# Changing a Nanobody Against an Addiction Module Antitoxin

Target, addiction module antitoxin: MYRLRFEKRVFKDLDKIPNNDALRIDNNIRMLKENPHPPGSKKLTGEHSLYRIRQGNYRIIYTVSHATREVRILAVRHRKEAYR

Starting nanobody, numbered sequentially along the chain: QVQLQESGGGLVQPGGSLRLSCAASGLTNVNYAIGWFRQAPGKEREFVAMIGWLFGITDYADSVKGRFTISRDNGKNTVYLQMDSLKPEDTAVYYCAAQKMTSDLRFSESEVDSWGQGTQVTVSS

In silico complex, binder last:
């Protein structure tokens, strides 16, 4: 089972997210402890061990270290933020 | 603003157990942590335990690790502190506290947004 770590911006991101969406994001993040590569995860180009999963209109950006058994959550972003 | 109401305090013998409850109302954002501080007579208020509303994050003061367990009710805004193997030095007024989750994942007295009224726990024979 993997240990979760969080970058500080994640809590700032969650302040902007409706409670029901935040709870669904919580569930998806907790599932990464058991499997950091769930169905629908996508490796992002240009970064070693950088991945993305989606929950509705949100993307959860994270890294995986199999050596240290660690999943690090980097950001939670709304898909529309990419157009600004 | 979050409002907090403690319950469950009382008198118990050394080695006994108590469960404190903290009912929260006015919590409109799930990006919060709720926890407990305690203050014995003549002492500074000290951190006891916290639980984040998201991600299952918990923390405990070293003095209570292995004896106290913090939890929350699913679907309710209530946090519990189960206190086992109680000692006379656990005697204090226990305060429920709420603060926003911070980047360092620490529950800090200076960052507390809301305090409860306190409930007395007395461990004595």
């Amino acid at each position: 089972m993997y240990r979760l770590r969080f970058e500080k911006r994640v809590f700032k991101d969650l302040d902007k997210i409706p409670n029901n969406d935040a709870l669904r994001i919580d569930n998806n993040i907790r599932m990464l402890k058991e499997n950091p590569h769930p169905p629908g995860s996508k490796k992002l180009t240009g970064e070693h061990s950088l991945y993305r999963i989606r929950q509705g209109n949100y993307r959860i950006i994270y890294t995986v270290s199999h050596a240290t058994r660690e999943v690090r959550i980097l950001a939670v972003r709304h898909r529309k933020e990419a157009y600004r | 603003q979050v409002q907090l109401q403690e319950s469950g305090g009382g008198l118990v013998q050394p080695g006994g157990s108590l469960r404190l409850s903290c009912a929260a109302s006015g919590l409109t954002n799930v990006n919060y942590a709720i926890g407990w501080f305690r203050q014995a007579p003549g002492k500074e208020r000290e951190f006891v335990a916290m639980i984040g509303w998201l991600f299952g994050i918990t923390d405990y003061a070293d003095s209570v690790k292995g004896r106290f367990t913090i939890s929350r009710d699913n679907g309710k805004n209530t946090v519990y502190l189960q206190m086992d193997s109680l000692k006379p030095e656990d005697t204090a007024v226990y305060y429920c506290a709420a603060q926003k989750m911070t980047s360092d994942l620490r529950f800090s007295e200076s960052e507390v947004d809301s305090w409860g009224q306190g409930t007395q726990v007395t461990v004595s024979s």

All structures and outcomes here are computed predictions, with nothing measured in the laboratory.

## Design 1: N31->F, G56->Y

N31->F in CDR1 and G56->Y in CDR2 are predicted to weaken binding. In the starting baseline, N31 hydrogen-bonds to target D15 and the backbone of target F11, while G56 grazes target R30. Phenylalanine cannot make those bonds, and tyrosine may crowd the glycine site, but no reliable pose emerges to separate these explanations.

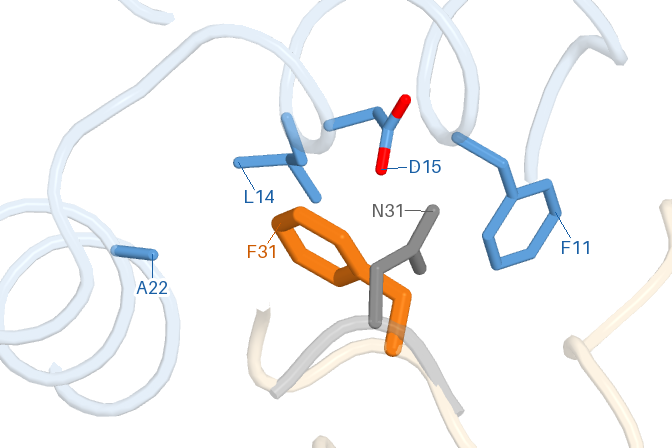
N31->F near target F11, L14 and D15, with the old side chain gray, the new one orange and target residues blue. Each close-up shows one of several predicted models, with close polar atoms joined by dashes; a bond that most other predictions lack is treated as absent in the text.

## Design 2: T28->Y, L54->F

The calculation disfavors T28->Y in CDR1 with L54->F in CDR2. The baseline's T28 makes a backbone hydrogen bond to target N19, and its L54 rests against target D26. Either ring may be too bulky, though the new complex is too uncertain to tell.

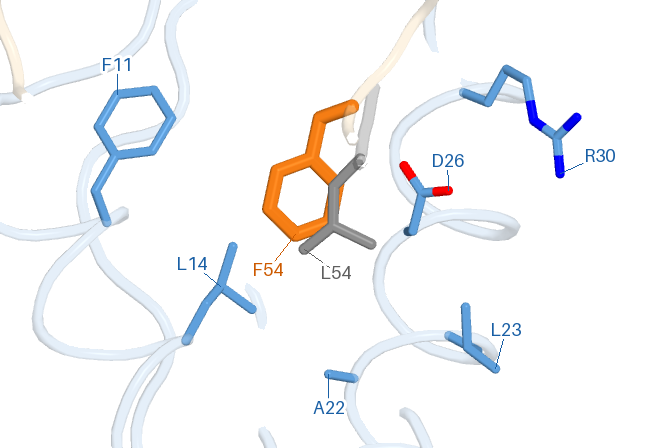
L54->F beside target L14, A22, L23 and D26.

## Design 3: L54->F, S103->W

Predicted affinity falls with L54->F and the CDR3 change S103->W. The small S103 only brushes target K8 and F11, and neither replacement can be placed reliably. Two losses now cast suspicion on phenylalanine at binder position 54, without isolating it.

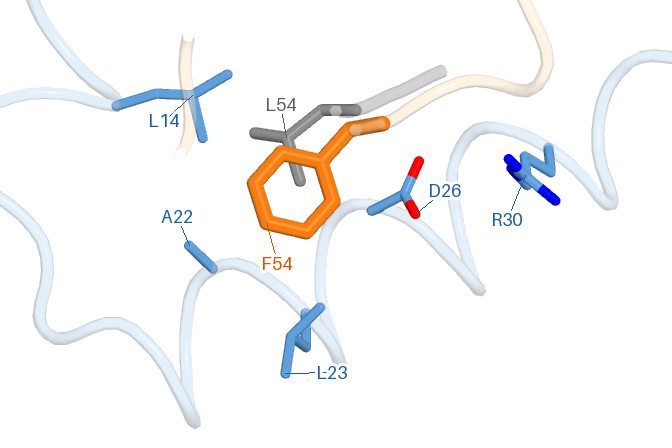
L54->F with target A22, L23, D26 and R30.

## Design 4: T28->I, V30->L, S110->D

With T28->I and V30->L in CDR1 and S110->D in CDR3, the nanobody is expected to be a stronger binder. Its L30 keeps valine's backbone hydrogen bond and packing with target N19 and also reaches target L23. Binder I28 loses threonine's backbone bond, D110 makes no lasting contact, and I57 now meets target F6. The added hydrophobic packing plausibly outweighs the lost bond. All three changes enter the baseline.

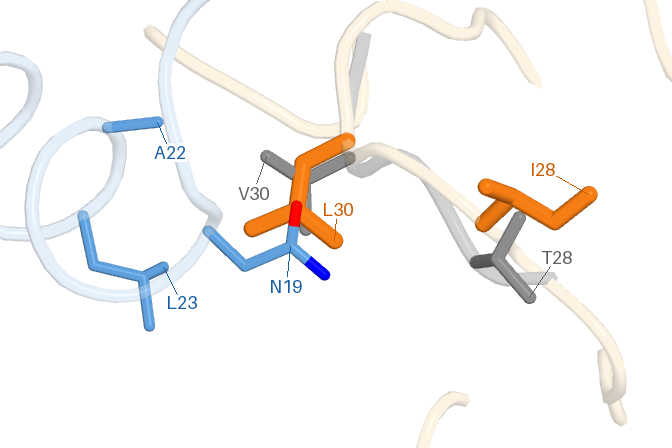
V30->L and T28->I near target N19, A22 and L23.

## Design 5: D104->K

D104->K in CDR3 leaves predicted affinity about the same. Neither side chain engages the target steadily here, which may explain why reversing the charge matters so little. The baseline keeps D104.

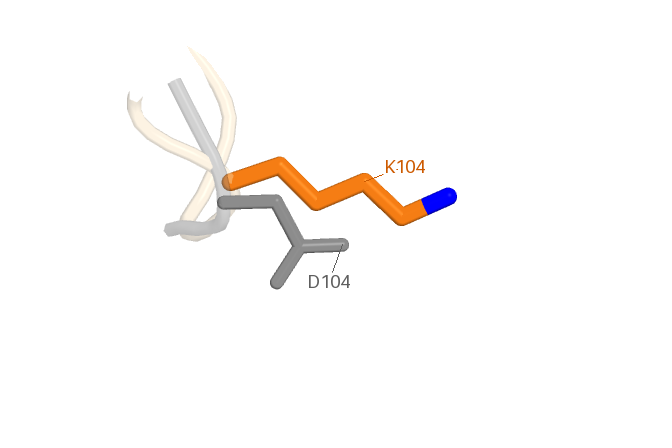
D104->K, with no target residue near enough to draw.

## Design 6: L27->I, N31->L

The CDR1 changes L27->I and N31->L are predicted to diminish binding. Binder L27 only skims target N19, whereas N31 hydrogen-bonds to target F11 and D15. Leucine approximates asparagine's size but lacks its amide, so lost polar bonds are a likely cause, although the new pose is unresolved.

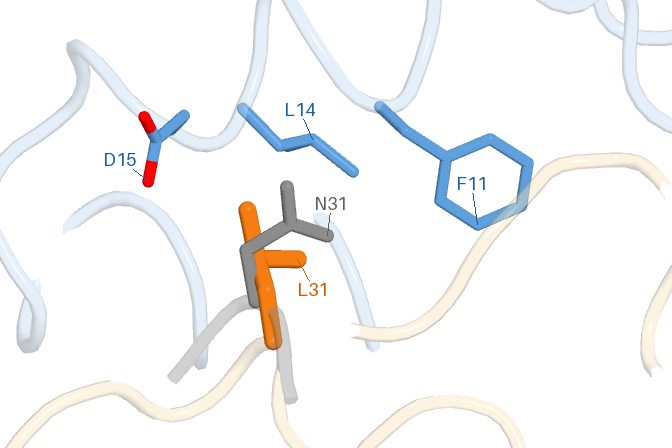
N31->L beside target F11, L14 and D15.

## Design 7: N31->A, F55->Y, S103->W

Together, N31->A, F55->Y and S103->W are strongly disfavored by the calculation. In the baseline, F55 of CDR2 nestles among target F6, L14, D26 and I29, and S103 lies against target K8 and F11. No dependable pose remains. Removing the amide, burying a hydroxyl and crowding the serine site could each contribute.

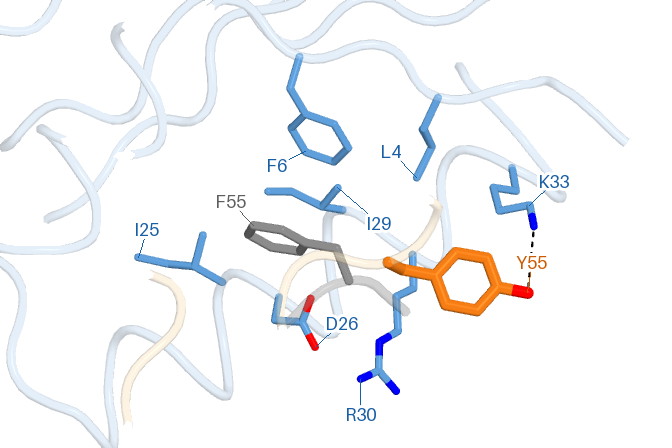
F55->Y among target F6, I25, D26 and I29.

## Design 8: L27->N, N29->P, L30->P

Predicted affinity falls sharply with L27->N, N29->P and L30->P in CDR1. Binder L27 and N29 touch the target only lightly, but L30 makes a backbone hydrogen bond to target N19. Consecutive prolines remove backbone NH groups and may distort the loop, which would fit the absence of a credible pose.

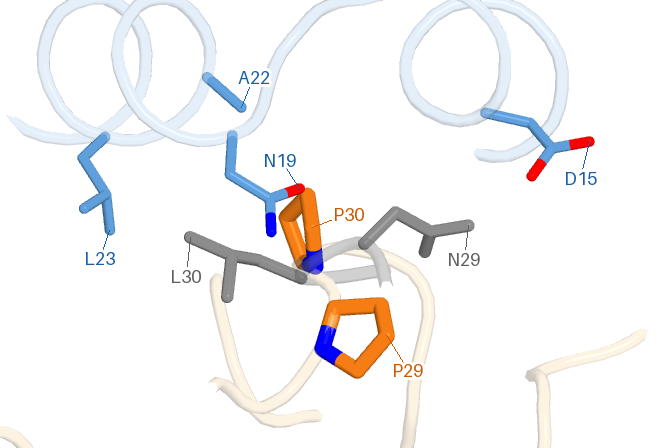
L30->P and N29->P near target D15, N19 and L23.

## Design 9: F107->L

F107->L in CDR3 is predicted to boost binding and joins the baseline. Neither residue contacts the target steadily, yet binder D104 now forms a salt bridge with target R5, hydrogen-bonds to the backbone of target F6 and packs against that residue. The effect appears indirect: the smaller side chain may let CDR3 settle against the target's strand.

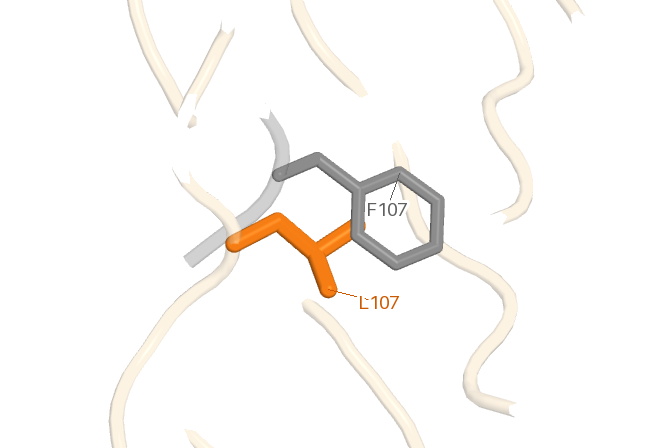
F107->L, with no target residue within drawing range.

## Design 10: D104->Y

D104->Y is expected to give a weaker binder. Tyrosine retains the packing against target F6 and F11 but loses the salt bridge to target R5 and the bond to the strand's backbone. Packing alone appears unable to replace the carboxylate.

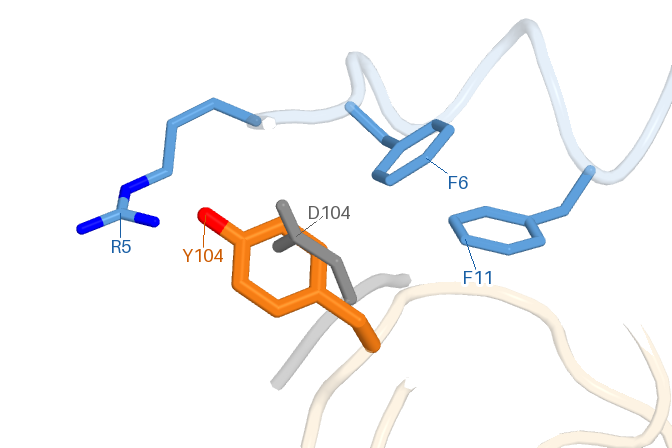
D104->Y beside target R5, F6 and F11.

## Design 11: W53->L, D104->K, S108->R

W53->L in CDR2, with D104->K and S108->R in CDR3, is predicted to weaken binding. Binder L53 is peripheral and R108 has no steady partner. Lysine loses all of aspartate's contacts, perhaps through repulsion by target R5. Binder I57 also leaves target F11, and gains between binder N29 and target D15, and binder L54 and target A22, do not compensate.

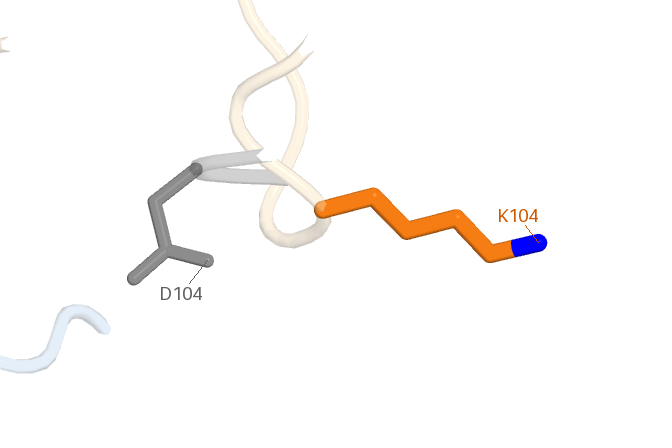
D104->K, with the old binder laid onto the new pose and no target residue close enough to draw.

## Design 12: W53->L, S108->R

With only W53->L and S108->R, predicted affinity rises, and both enter the baseline. This isolates D104->K as the previous design's liability, although it is neutral before aspartate engages the target. Binder position 53 trades a glancing contact with target R30 for one with target D26, and R108 stays unengaged. Target D15 gains a hydrogen bond from binder N29 and packing from binder K100, suggesting an indirect benefit that cannot be assigned to either change.

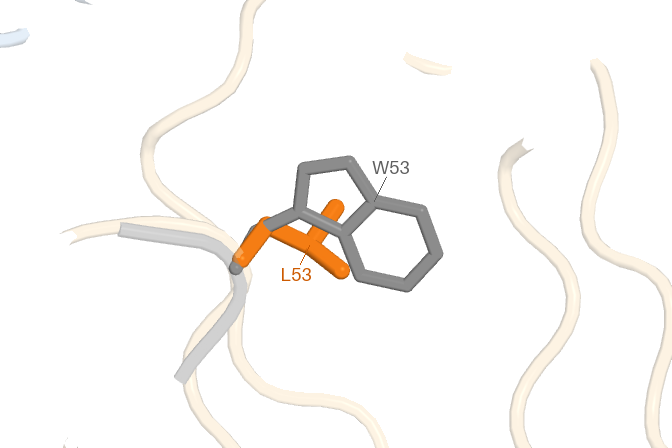
W53->L, with no target residue close enough to show.

## Design 13: L54->R, D104->N

L54->R with D104->N is predicted to diminish binding greatly. The baseline's L54 fits against target L14, A22 and D26. Arginine brings a long, charged chain to this partly nonpolar patch, while asparagine removes the charge that pairs with target R5. Either could explain why no clear binding mode survives.

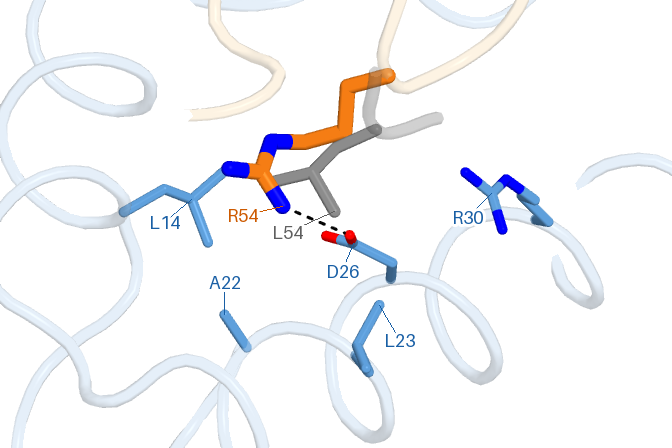
L54->R near target L14, A22 and D26.

## Design 14: L53->Y, F55->W

The design carrying L53->Y and F55->W is expected to be a much weaker binder. Tryptophan keeps phenylalanine's partners, and tyrosine merely grazes target L23 and R30. Elsewhere, binder N29 and K100 lose their contacts with target D15. Extra bulk may shift the nanobody, but the contacts do not fully explain so large a loss.

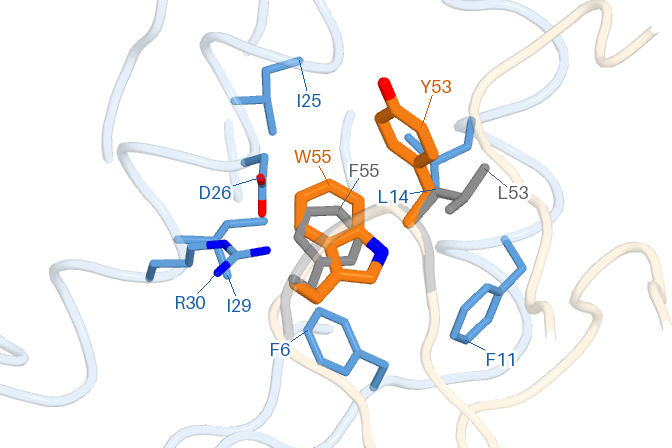
F55->W and L53->Y with target F6, L14, I25, D26, I29 and R30.

## Design 15: L54->Y, F55->I, M101->V

The calculation heavily disfavors L54->Y, F55->I and M101->V. In the baseline, L54 and F55 share target L14 and D26, while M101 in CDR3 covers target F11. The replacements remain largely hydrophobic yet yield no trustworthy pose, suggesting that shape matters too.

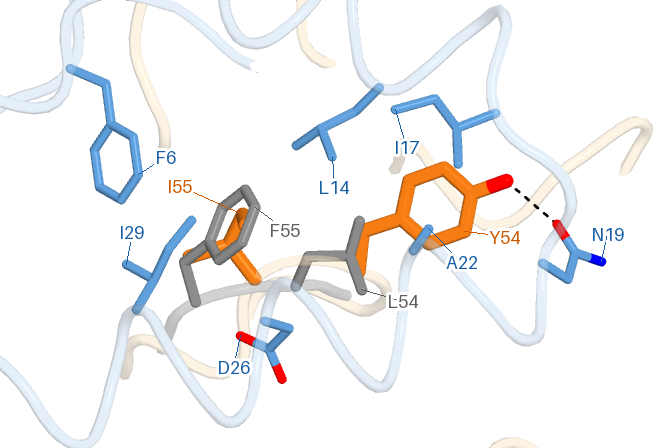
F55->I and L54->Y near target F6, L14, A22, D26 and I29.

## Design 16: L30->V, I57->S, L105->D

Predicted affinity falls steeply with L30->V, I57->S and L105->D. Valine keeps leucine's contacts, but serine gives up isoleucine's packing against target F6 and F11, and aspartate loses a faint contact with target R5 instead of forming a salt bridge. Binder N29 loses its bond to target D15, and binder L54 leaves target L14. Lost hydrophobic packing is a plausible contributor.

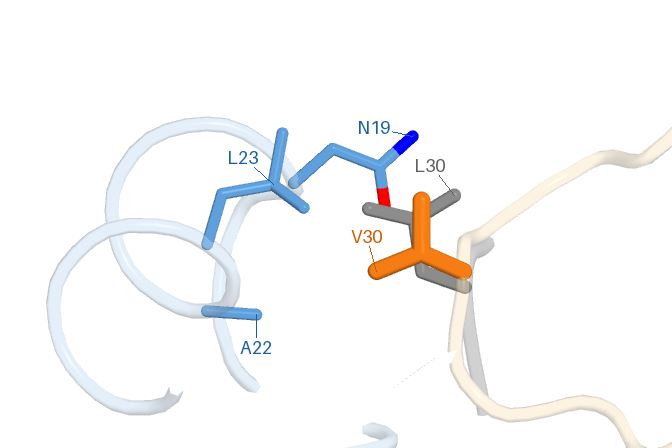
L30->V beside target N19, A22 and L23.

## Design 17: N29->I, F55->M, G56->Y

N29->I, F55->M and G56->Y are predicted to weaken binding severely. Isoleucine cannot reproduce asparagine's hydrogen bond to target D15, flexible methionine may fill the ring's pocket poorly, and tyrosine adds bulk near target R30. With the pose uncertain, these remain inferences.

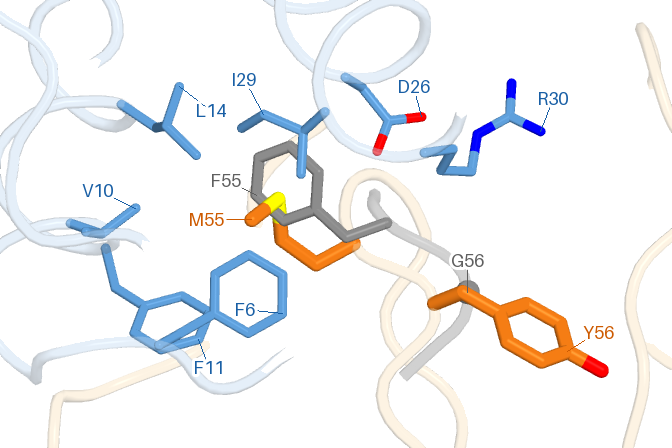
F55->M and G56->Y among target F6, L14, D26, I29 and R30.

## Design 18: F55->E, K100->R

F55->E with K100->R is expected to produce a far weaker binder. The baseline's F55 lies among target F6, L14, I25, D26 and I29, and its K100 rests on target D15. Arginine preserves lysine's charge, whereas glutamate would bury a negative charge beside an aspartate. That makes glutamate the likelier cause, though no reliable complex is available to check.

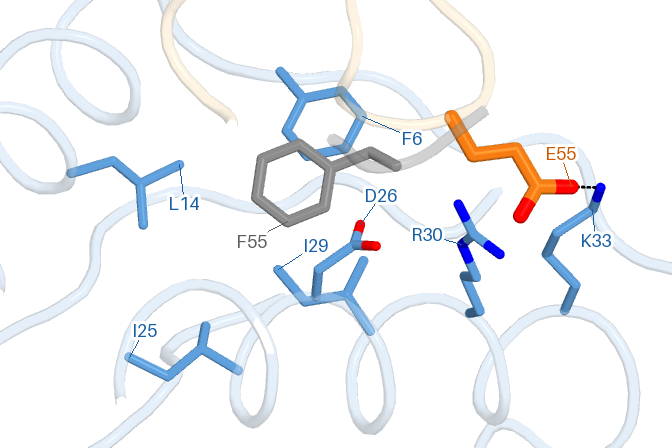
F55->E among target F6, L14, I25, D26 and I29.

## The resulting nanobody

Design 12 is the best overall and is predicted to bind far more strongly than the starting nanobody. It carries T28->I, V30->L, W53->L, F107->L, S108->R and S110->D.

Final sequence: QVQLQESGGGLVQPGGSLRLSCAASGLINLNYAIGWFRQAPGKEREFVAMIGLLFGITDYADSVKGRFTISRDNGKNTVYLQMDSLKPEDTAVYYCAAQKMTSDLRLREDEVDSWGQGTQVTVSS

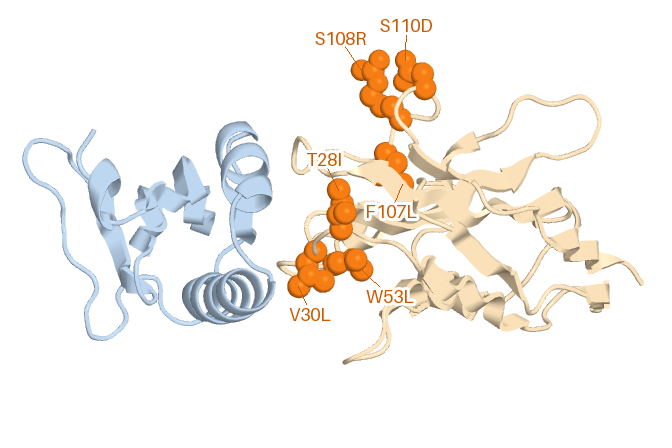
The final complex, with the target pale blue, the binder pale orange and side chains that differ from the start as orange spheres.

## What this target wants from a binder

The predictions favor a closely fitted hydrophobic center in CDR2: phenylalanine at 55 among target F6, L14, I25 and I29, leucine at 54 against target L14, A22 and D26, and isoleucine at 57 over target F6 and F11. Binder M101 adds cover for target F11.

Around this center they favor specific polar partners. Binder N29 and N31 hydrogen-bond to target D15, with binder K100 alongside, and aspartate at 104 pairs with target R5 and the backbone of target F6. Leucine at 30 combines a backbone bond to target N19 with packing against target L23. Leucine at 107 shows that a residue outside the interface can help form it.

The calculation disfavors replacing binder D104 once it is engaged. On the less direct evidence of combined changes, it also argues against replacing binder N31 or F55, placing large side chains at 54, 56 or 103, shrinking 57 to serine, and putting prolines at 29 and 30.